# Fitting a helical minibinder to a nonpolar site on an SRPBCC protein

A surface made mostly of leucine, isoleucine, methionine, valine and proline offers few polar groups to guide a partner into place. Recognition must rely largely on shape, with nonpolar side chains meeting closely enough to exclude water without colliding. This is the problem posed by the site studied here, on an SRPBCC family protein from a Chloroflexota bacterium.

Target sequence: MPSAEPRRGPQREAIEGGEDLATNERSVETTASPQAAWKIWSDASTWPEWNPDVQSMTLTGPFAAGTTGTMKTKQGTRAVQLTEVVPGKSFRLETTVIPLTRFAFECKVSPGSTGKTTLSQAIVVGGPLGGLVGGMMGKQIANTFPALLQGLARSAEKSEGRG

Starting binder, 86 residues: NEEREFRRAIREFIAELRRLQEVIDNEGEGPEERVRKAREVKERATRIMERVAKKAPPPRARFYNALIEALDLMLEFFLNLVRESQ

Modelled complex:
């Protein structure tokens, strides 16, 4: 399994960003089209059906930048906000989980290997404590992403005419 | 010198957070021992922040108390991960 080795992003690309934005990202591939995956991901009402970490997800408006919402998880209820949305491609959902931090989930639908779609999600922790909290907890949080991404993939595949 | 004390407390708190990281990362250790070590880190780090929060002006004291709250939430997250893994 070539994915077992830890990645030290800044070591390979230290001069490109000044900040390691991909510190804790996970991805899966799916045979579903990008449109099918996006349709499910951008429909917050579906999240409890495929995302094991979400008990409910309610937005105050359309799936667009600025829209706020409430997400209920086993760890509690969080106020969330979509801060960026690129329709069909990506979105950023922000929340405050820990004081003096800003948790940002960066979610993306992109081309995969031939005939497939890549679904990815990253956690970026900003704010005064963001570097420390992100360094300590980012890996553990990101380790929860494959299950939800696989759930999304299955849901999207089913929506494309699985009988 | 209070300012030196505040800077030292932050360094010590950060060192305790690194120790917590090591506990979290050591998946080969038994769950009871991981929980015990995590609670000890939390107790030490909380005492560090409480000590200086009592001496600090209100804006700084609020910051130190926010660090304690952050630590509490981080520990709660970890304890749930250990419980769910076994």
């Amino acid at each position: 399994m070539p994915s077992a080795e830890p990645r030290r992003g800044p070591q390979r690309e230290a001069i490109e960003g000044g900040e390691d934005l991909a510190t804790n990202e996970r991805s899966v591939e799916t045979t579903a089209s990008p449109q099918a995956a996006w349709k499910i991901w951008s429909d917050a009402s579906t999240w409890p059906e495929w995302n094991p970490d979400v008990q409910s997800m309610t937005l105050t408006g359309p799936f667009a930048a600025g829209t706020t919402g409430t997400m209920k998880t086993k760890q509690g209820t969080r106020a969330v906000q979509l801060t960026e949305v690129v329709p069909g491609k990506s979105f950023r959902l922000e929340t405050t989980v820990i004081p003096l931090t800003r948790f940002a989930f960066e979610c993306k639908v992109s081309p995969g290997s031939t005939g497939k779609t890549t679904l990815s999600q990253a956690i970026v922790v900003g704010g005064p404590l963001g570097g420390l909290v992100g360094g300590m907890m980012g890996k553990q949080i990101a380790n929860t992403f494959p299950a939800l991404l696989q759930g999304l993939a299955r849901s999207a595949e089913k929506s494309e005419g699985r009988g | 010198n209070e300012e030196r004390e505040f800077r030292r407390a932050i360094r010590e708190f950060i060192a305790e957070l690194r120790r917590l990281q090591e506990v979290i990362d050591n998946e080969g250790e038994g769950p009871e021992e991981r929980v015990r070590k995590a609670r000890e880190v939390k107790e030490r780090a909380t005492r560090i922040m409480e000590r200086v929060a009592k001496k600090a002006p209100p804006p700084r004291a609020r910051f130190y108390n926010a660090l304690i709250e952050a630590l509490d939430l981080m520990l709660e997250f970890f304890l749930n991960l250990v419980r769910e893994s076994q």

All structures are computed, and every statement about binding is a prediction from a modeled interface, not a measurement.

The binder's first and third helices face a helical stretch of the target, including L132, M136, M137 and Q140, and loops bearing I98, P99, L100 and L129. Each variant makes one edit to the reference, the best design up to that point.

## 1. G to E at position 28

Binder G28 lies in a loop and has no lasting contact with the target. With glutamate, the design ranks about the same. The new side chain finds no partner either, which probably explains why its charge matters so little.

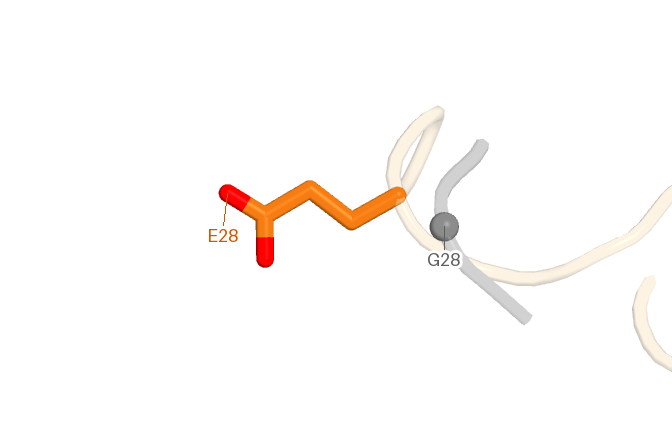
G to E at position 28, with the old side chain gray and the new one orange; target residues, blue in these close-ups, are too distant to appear here. Throughout, dashed lines are the polar contacts of just the one model drawn; the text counts only contacts that most of the models share.

## 2. F to L at position 63

F63, on the binder's third helix, rests against target L100. The edit leaves predicted binding essentially unchanged. Leucine only grazes L100, suggesting that the ring's fuller contact contributes little.

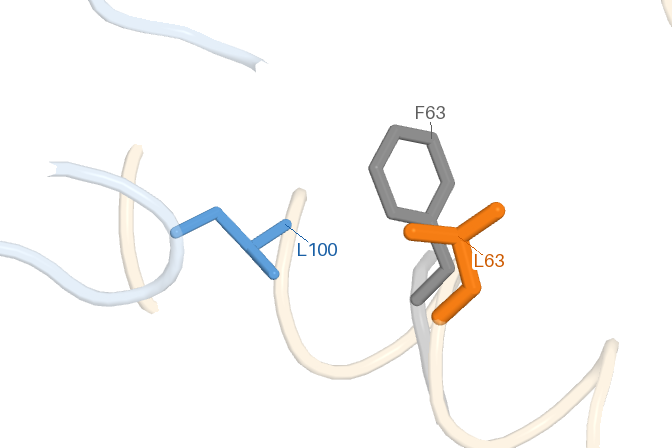
F to L at position 63, with target L100.

## 3. F to L at position 77

Farther along that helix, F77 meets target M137 and I141. The leucine variant ranks level with the reference. It keeps both partners, so an aliphatic side chain can apparently do this ring's job.

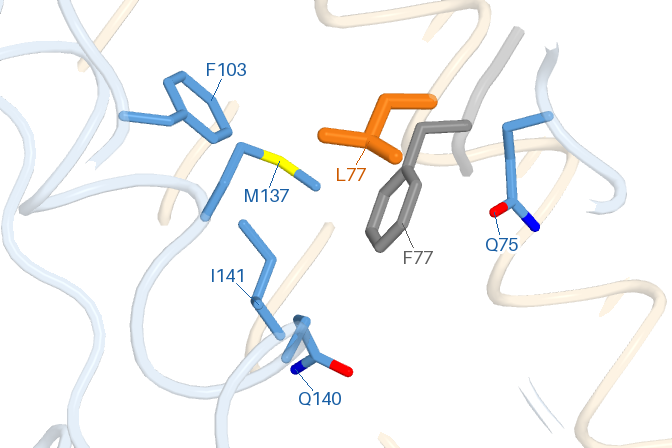
F to L at position 77, with target residues including M137 and I141.

## 4. D to Q at position 25

D25, on the binder's first helix, brushes target Q140. Replacing it makes no appreciable difference to the ranking. Glutamine has no steady partner, and the original touch seems dispensable.

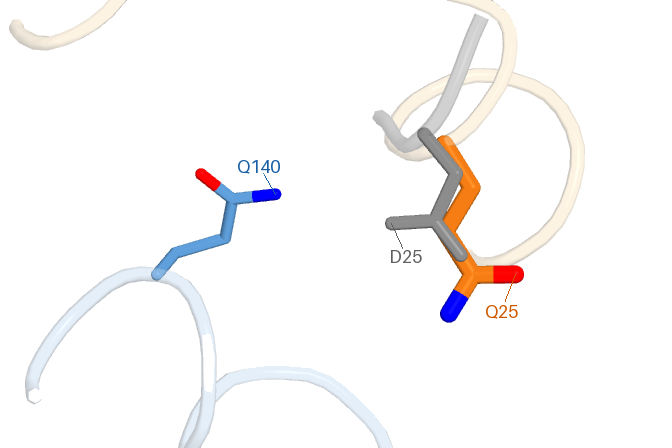
D to Q at position 25, with target Q140.

## 5. F to P at position 77

Here proline replaces the binder ring that lies against target M137 and I141. The variant is predicted to bind more weakly, and its placement on the target is uncertain. Proline lacks a backbone amide hydrogen and has little reach, so it may distort the helix while also giving up nonpolar contact.

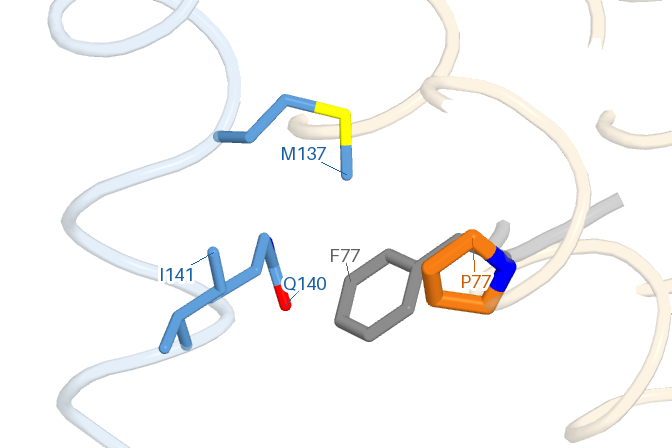
F to P at position 77, laid onto the earlier design's pose, with target M137, Q140 and I141.

## 6. A to Q at position 66

A66, on the binder's third helix, touches target L100. With glutamine the design ranks higher and becomes the reference. Q66 reaches P99 as well as L100, while binder L17 loses contact with target M136. The glutamine's methylene groups plausibly cover more of the loop, leaving its amide free to meet water.

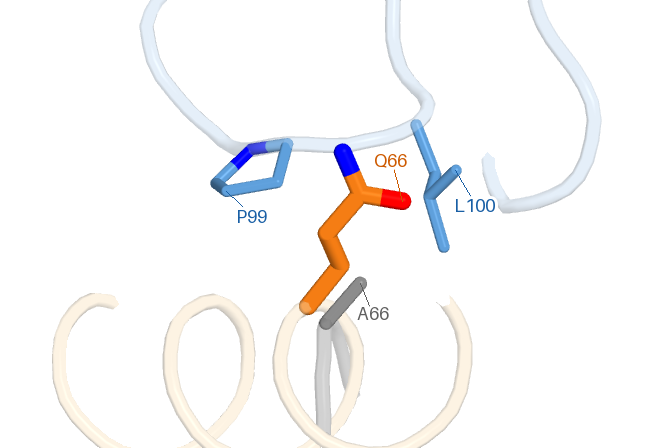
A to Q at position 66, with target P99 and L100.

## 7. A to F at position 70

One helical turn away, binder A70 lightly touches target I98, P99 and L129. Phenylalanine ranks far lower, and no reliable bound arrangement emerges. The alanine probably occupies a space too tight for a ring, however well the ring's chemistry suits these neighbors.

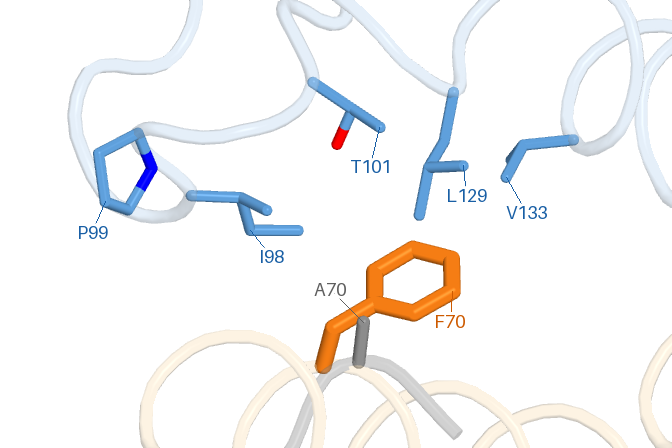
A to F at position 70, with target residues including I98, P99 and L129.

## 8. M to A at position 74

M74 extends from the binder's third helix to target M136 and M137. The alanine variant is predicted to bind much more weakly. Its position on the target is unresolved, but a lone methyl group would likely leave a cavity in the middle of the interface.

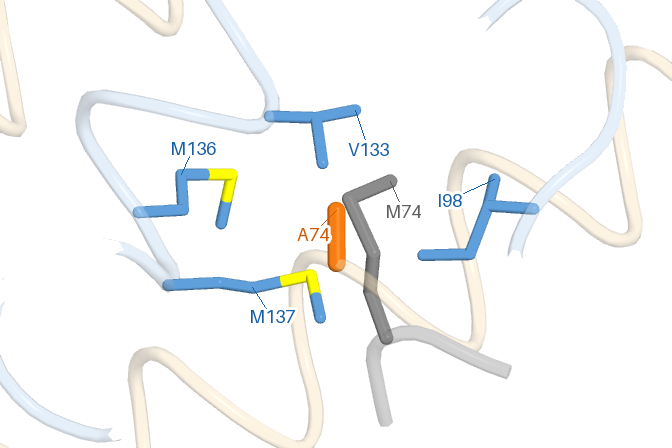
M to A at position 74, with target I98, V133, M136 and M137.

## 9. Q to F at position 21

Q21, on the binder's first helix, lies against target M136. The ranking holds steady with phenylalanine. The ring covers G135 as well as M136, and binder M74 gains contact with target V133, yet the extra contact brings no evident benefit.

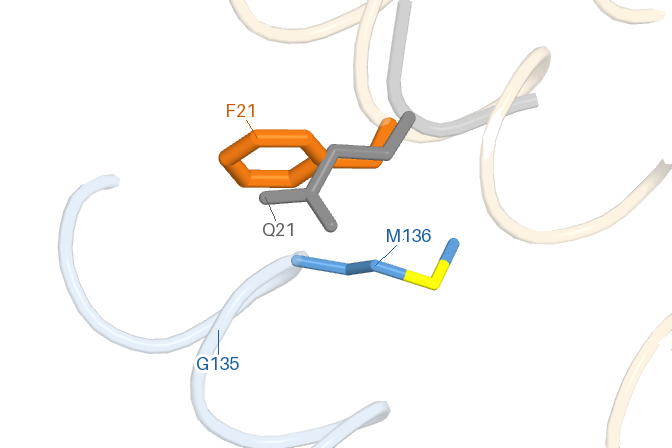
Q to F at position 21, with target G135 and M136.

## 10. Q to M at position 21

The same binder glutamine, beside target M136, now becomes a flexible nonpolar residue. Predicted binding is again about equal to that of the reference. Methionine reaches target L132, G135 and M136, and binder M74 again meets V133. This position seems to accept varied chemistry without rewarding added hydrophobicity, so Q21 stays.

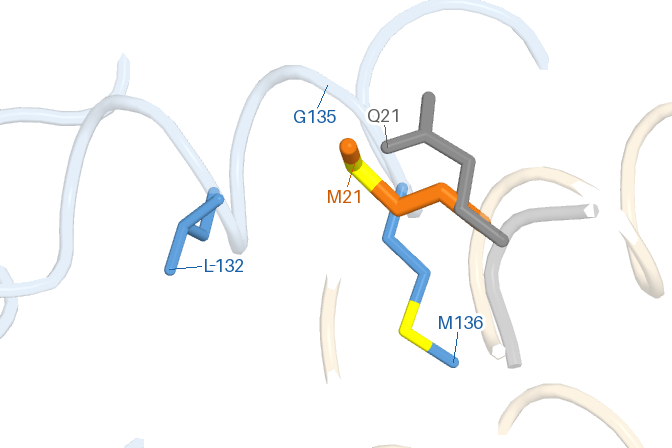
Q to M at position 21, with target L132, G135 and M136.

## 11. A to K at position 70

Lysine replaces the binder alanine that grazes target I98, P99 and L129. The design ranks much lower and cannot be placed with confidence. As with phenylalanine, crowding is a likely cause, perhaps compounded by bringing a charge among nonpolar groups.

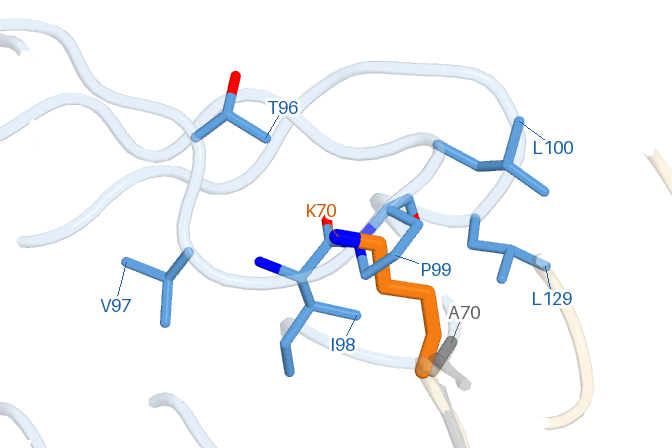
A to K at position 70, laid onto the earlier design's pose, with target residues including I98, P99 and L129.

## 12. F to E at position 77

In the current reference, binder F77 contacts target M137, Q140 and I141. Glutamate is predicted to bind more weakly, with no dependable pose. Since leucine is tolerated, the trouble is probably the cost of stripping water from a carboxylate, more than the loss of a ring.

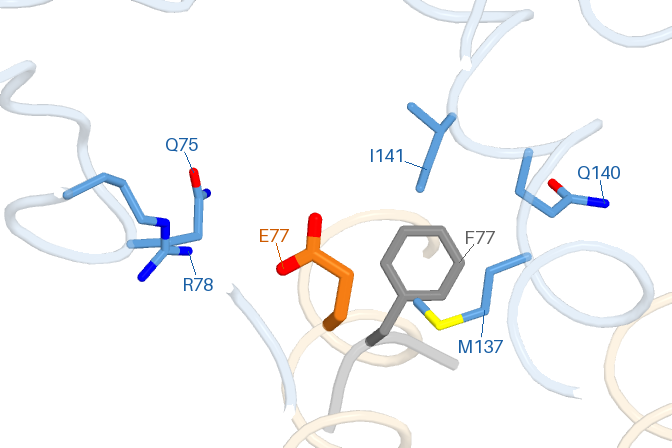
F to E at position 77, with target residues including M137, Q140 and I141.

## 13. M to I at position 74

This edit puts a branched side chain where binder M74 meets target M136 and M137. The variant ranks far higher and becomes the reference.

I74 itself retains only M136, but other binder residues gain partners: Q21 meets target G135, I24 meets M136, and L73 meets P99. Binder F77 loses I141. The compact isoleucine may let both helices settle more snugly while still filling space that alanine would leave empty.

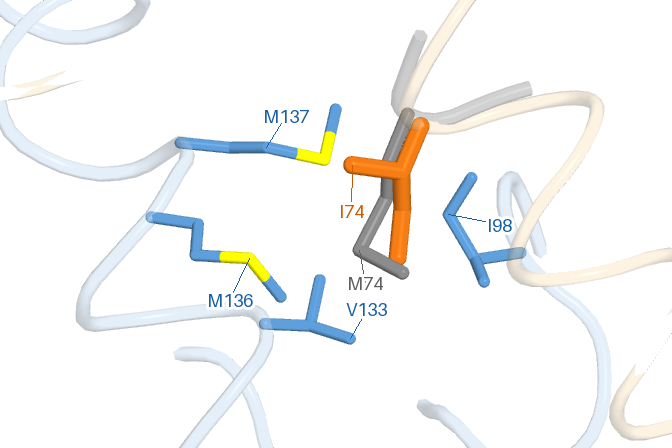
M to I at position 74, with target I98, V133, M136 and M137.

## 14. R to W at position 18

R18, on the binder's first helix, makes only glancing contact with target L132. Tryptophan is predicted to bind much more weakly. It does lie more fully against L132, so the contacts do not explain the loss.

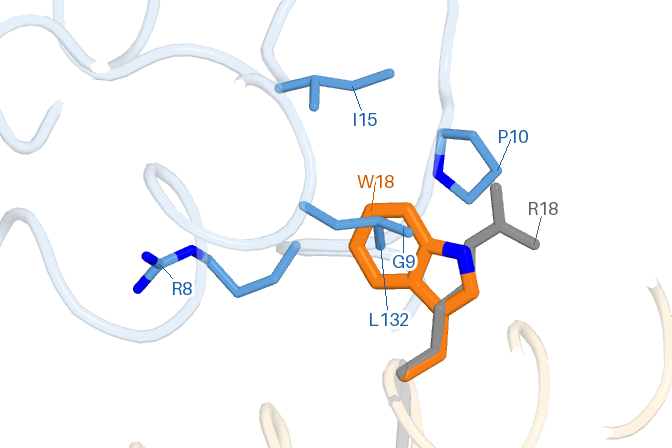
R to W at position 18, with the old binder laid onto the new pose and target R8, G9, P10, I15 and L132 drawn.

## 15. R to A at position 18

The binder arginine at the edge of target L132 is now cut back to a methyl group. This design ranks lower. A18 has no stable contact, and binder Q21 loses its contact with target G135. Because both large and small replacements cost something, arginine's charge or flexibility may matter more than its slight touch suggests.

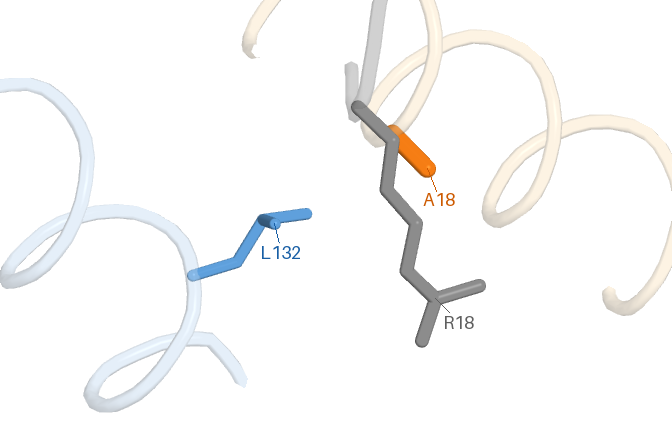
R to A at position 18, with target L132.

## 16. F to W at position 77

Binder F77 now sits against target M137 and Q140. With tryptophan the design is predicted to bind more tightly, and it takes over as the reference. W77 keeps both partners, while binder I74 gains contact with target I98. The broader indole ring probably covers this patch more completely.

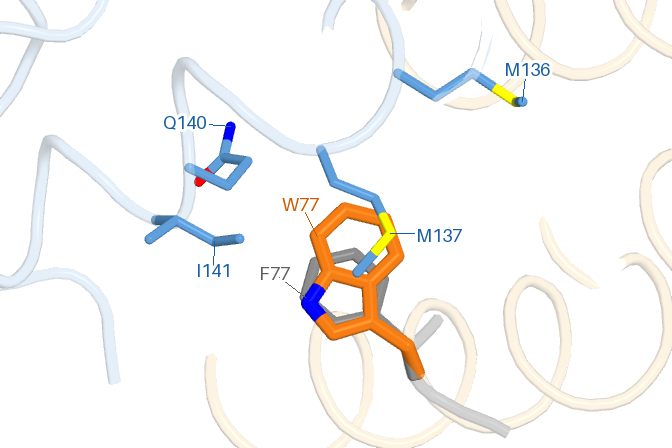
F to W at position 77, with target M136, M137, Q140 and I141.

## 17. L to K at position 81

Near the end of the binder's third helix, L81 leans on target Q140. Lysine ranks far lower. It scarcely reaches Q140, and binder Q21 loses a hydrogen bond to the backbone of target G135. Although Q140 is polar, the leucine may be needed to cover its methylene groups and steady the whole pose.

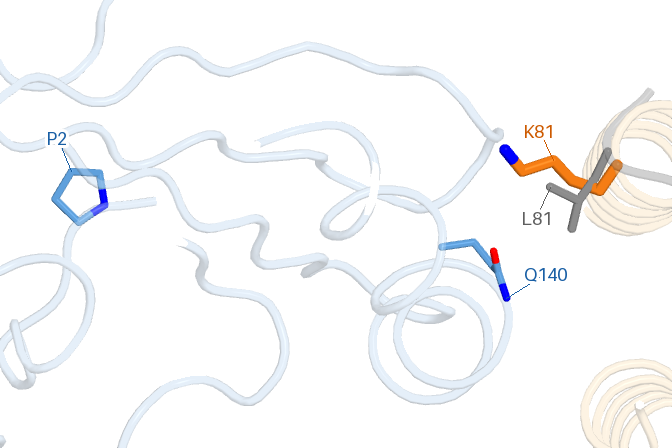
L to K at position 81, with target P2 and Q140.

## 18. W to Q at position 77

Glutamine replaces the binder indole that spans target M137 and Q140. The variant is predicted to bind much more weakly, and its binding mode is uncertain. Taken with the glutamate result, this suggests that even an uncharged polar group cannot substitute for nonpolar bulk here.

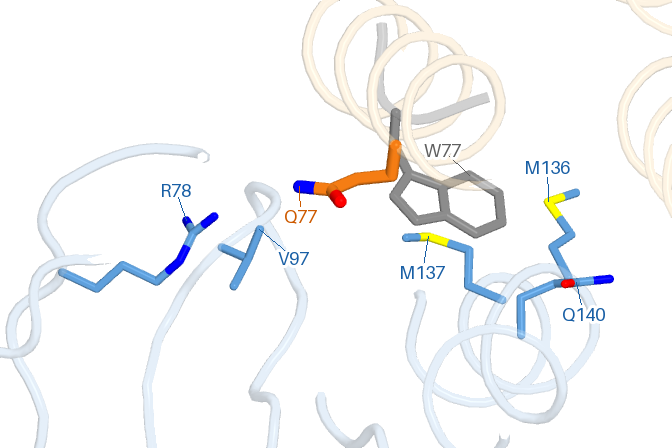
W to Q at position 77, with target residues including M136, M137 and Q140.

## The resulting design

The best design is variant 16, which carries A to Q at position 66, M to I at position 74 and F to W at position 77. It ranks far higher than the starting binder, and its interface is modeled with confidence.

Final sequence: NEEREFRRAIREFIAELRRLQEVIDNEGEGPEERVRKAREVKERATRIMERVAKKAPPPRARFYNQLIEALDLILEWFLNLVRESQ

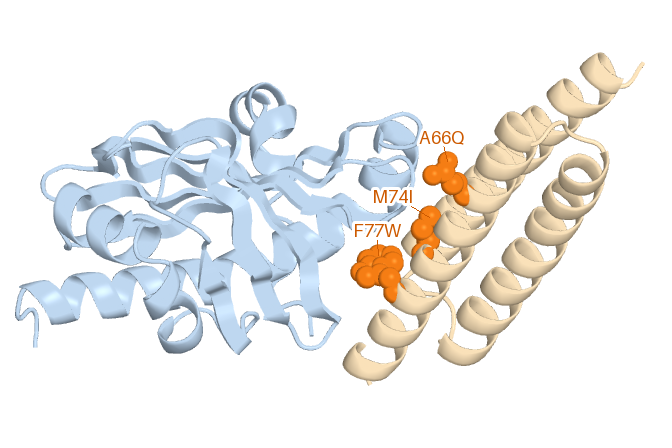
The final complex, with the target pale blue, the binder pale orange and side chains that differ from the start as orange spheres.

## What this target asks of a binder

The predictions favor a closely fitted nonpolar center on the binder's third helix. Position 74 does best with isoleucine, against target I98 and M136. Position 77 needs nonpolar bulk over target M137 and Q140, with tryptophan the best residue tried. Leucine at 81 is preferred to lysine beside Q140, and position 70 should stay small. Glutamine at 66 joins binder L67, E69 and L73 along the target's I98 to L100 loop.

On the first helix, binder I14 and L17 cover target L132, while L20 and I24 cover M136. Binder Q21 hydrogen-bonds to the backbone of target G135, and loop residue E27 to target Q140. Of these binder positions only 21 is tested, and like 25, 28 and 63 it tolerates the edits tried.

The predictions argue against bulk at 70, alanine at 74, proline, glutamate or glutamine at 77, and trading R18 for tryptophan or alanine. Added contact alone is a poor guide, since size and fit appear to count as much as hydrophobicity.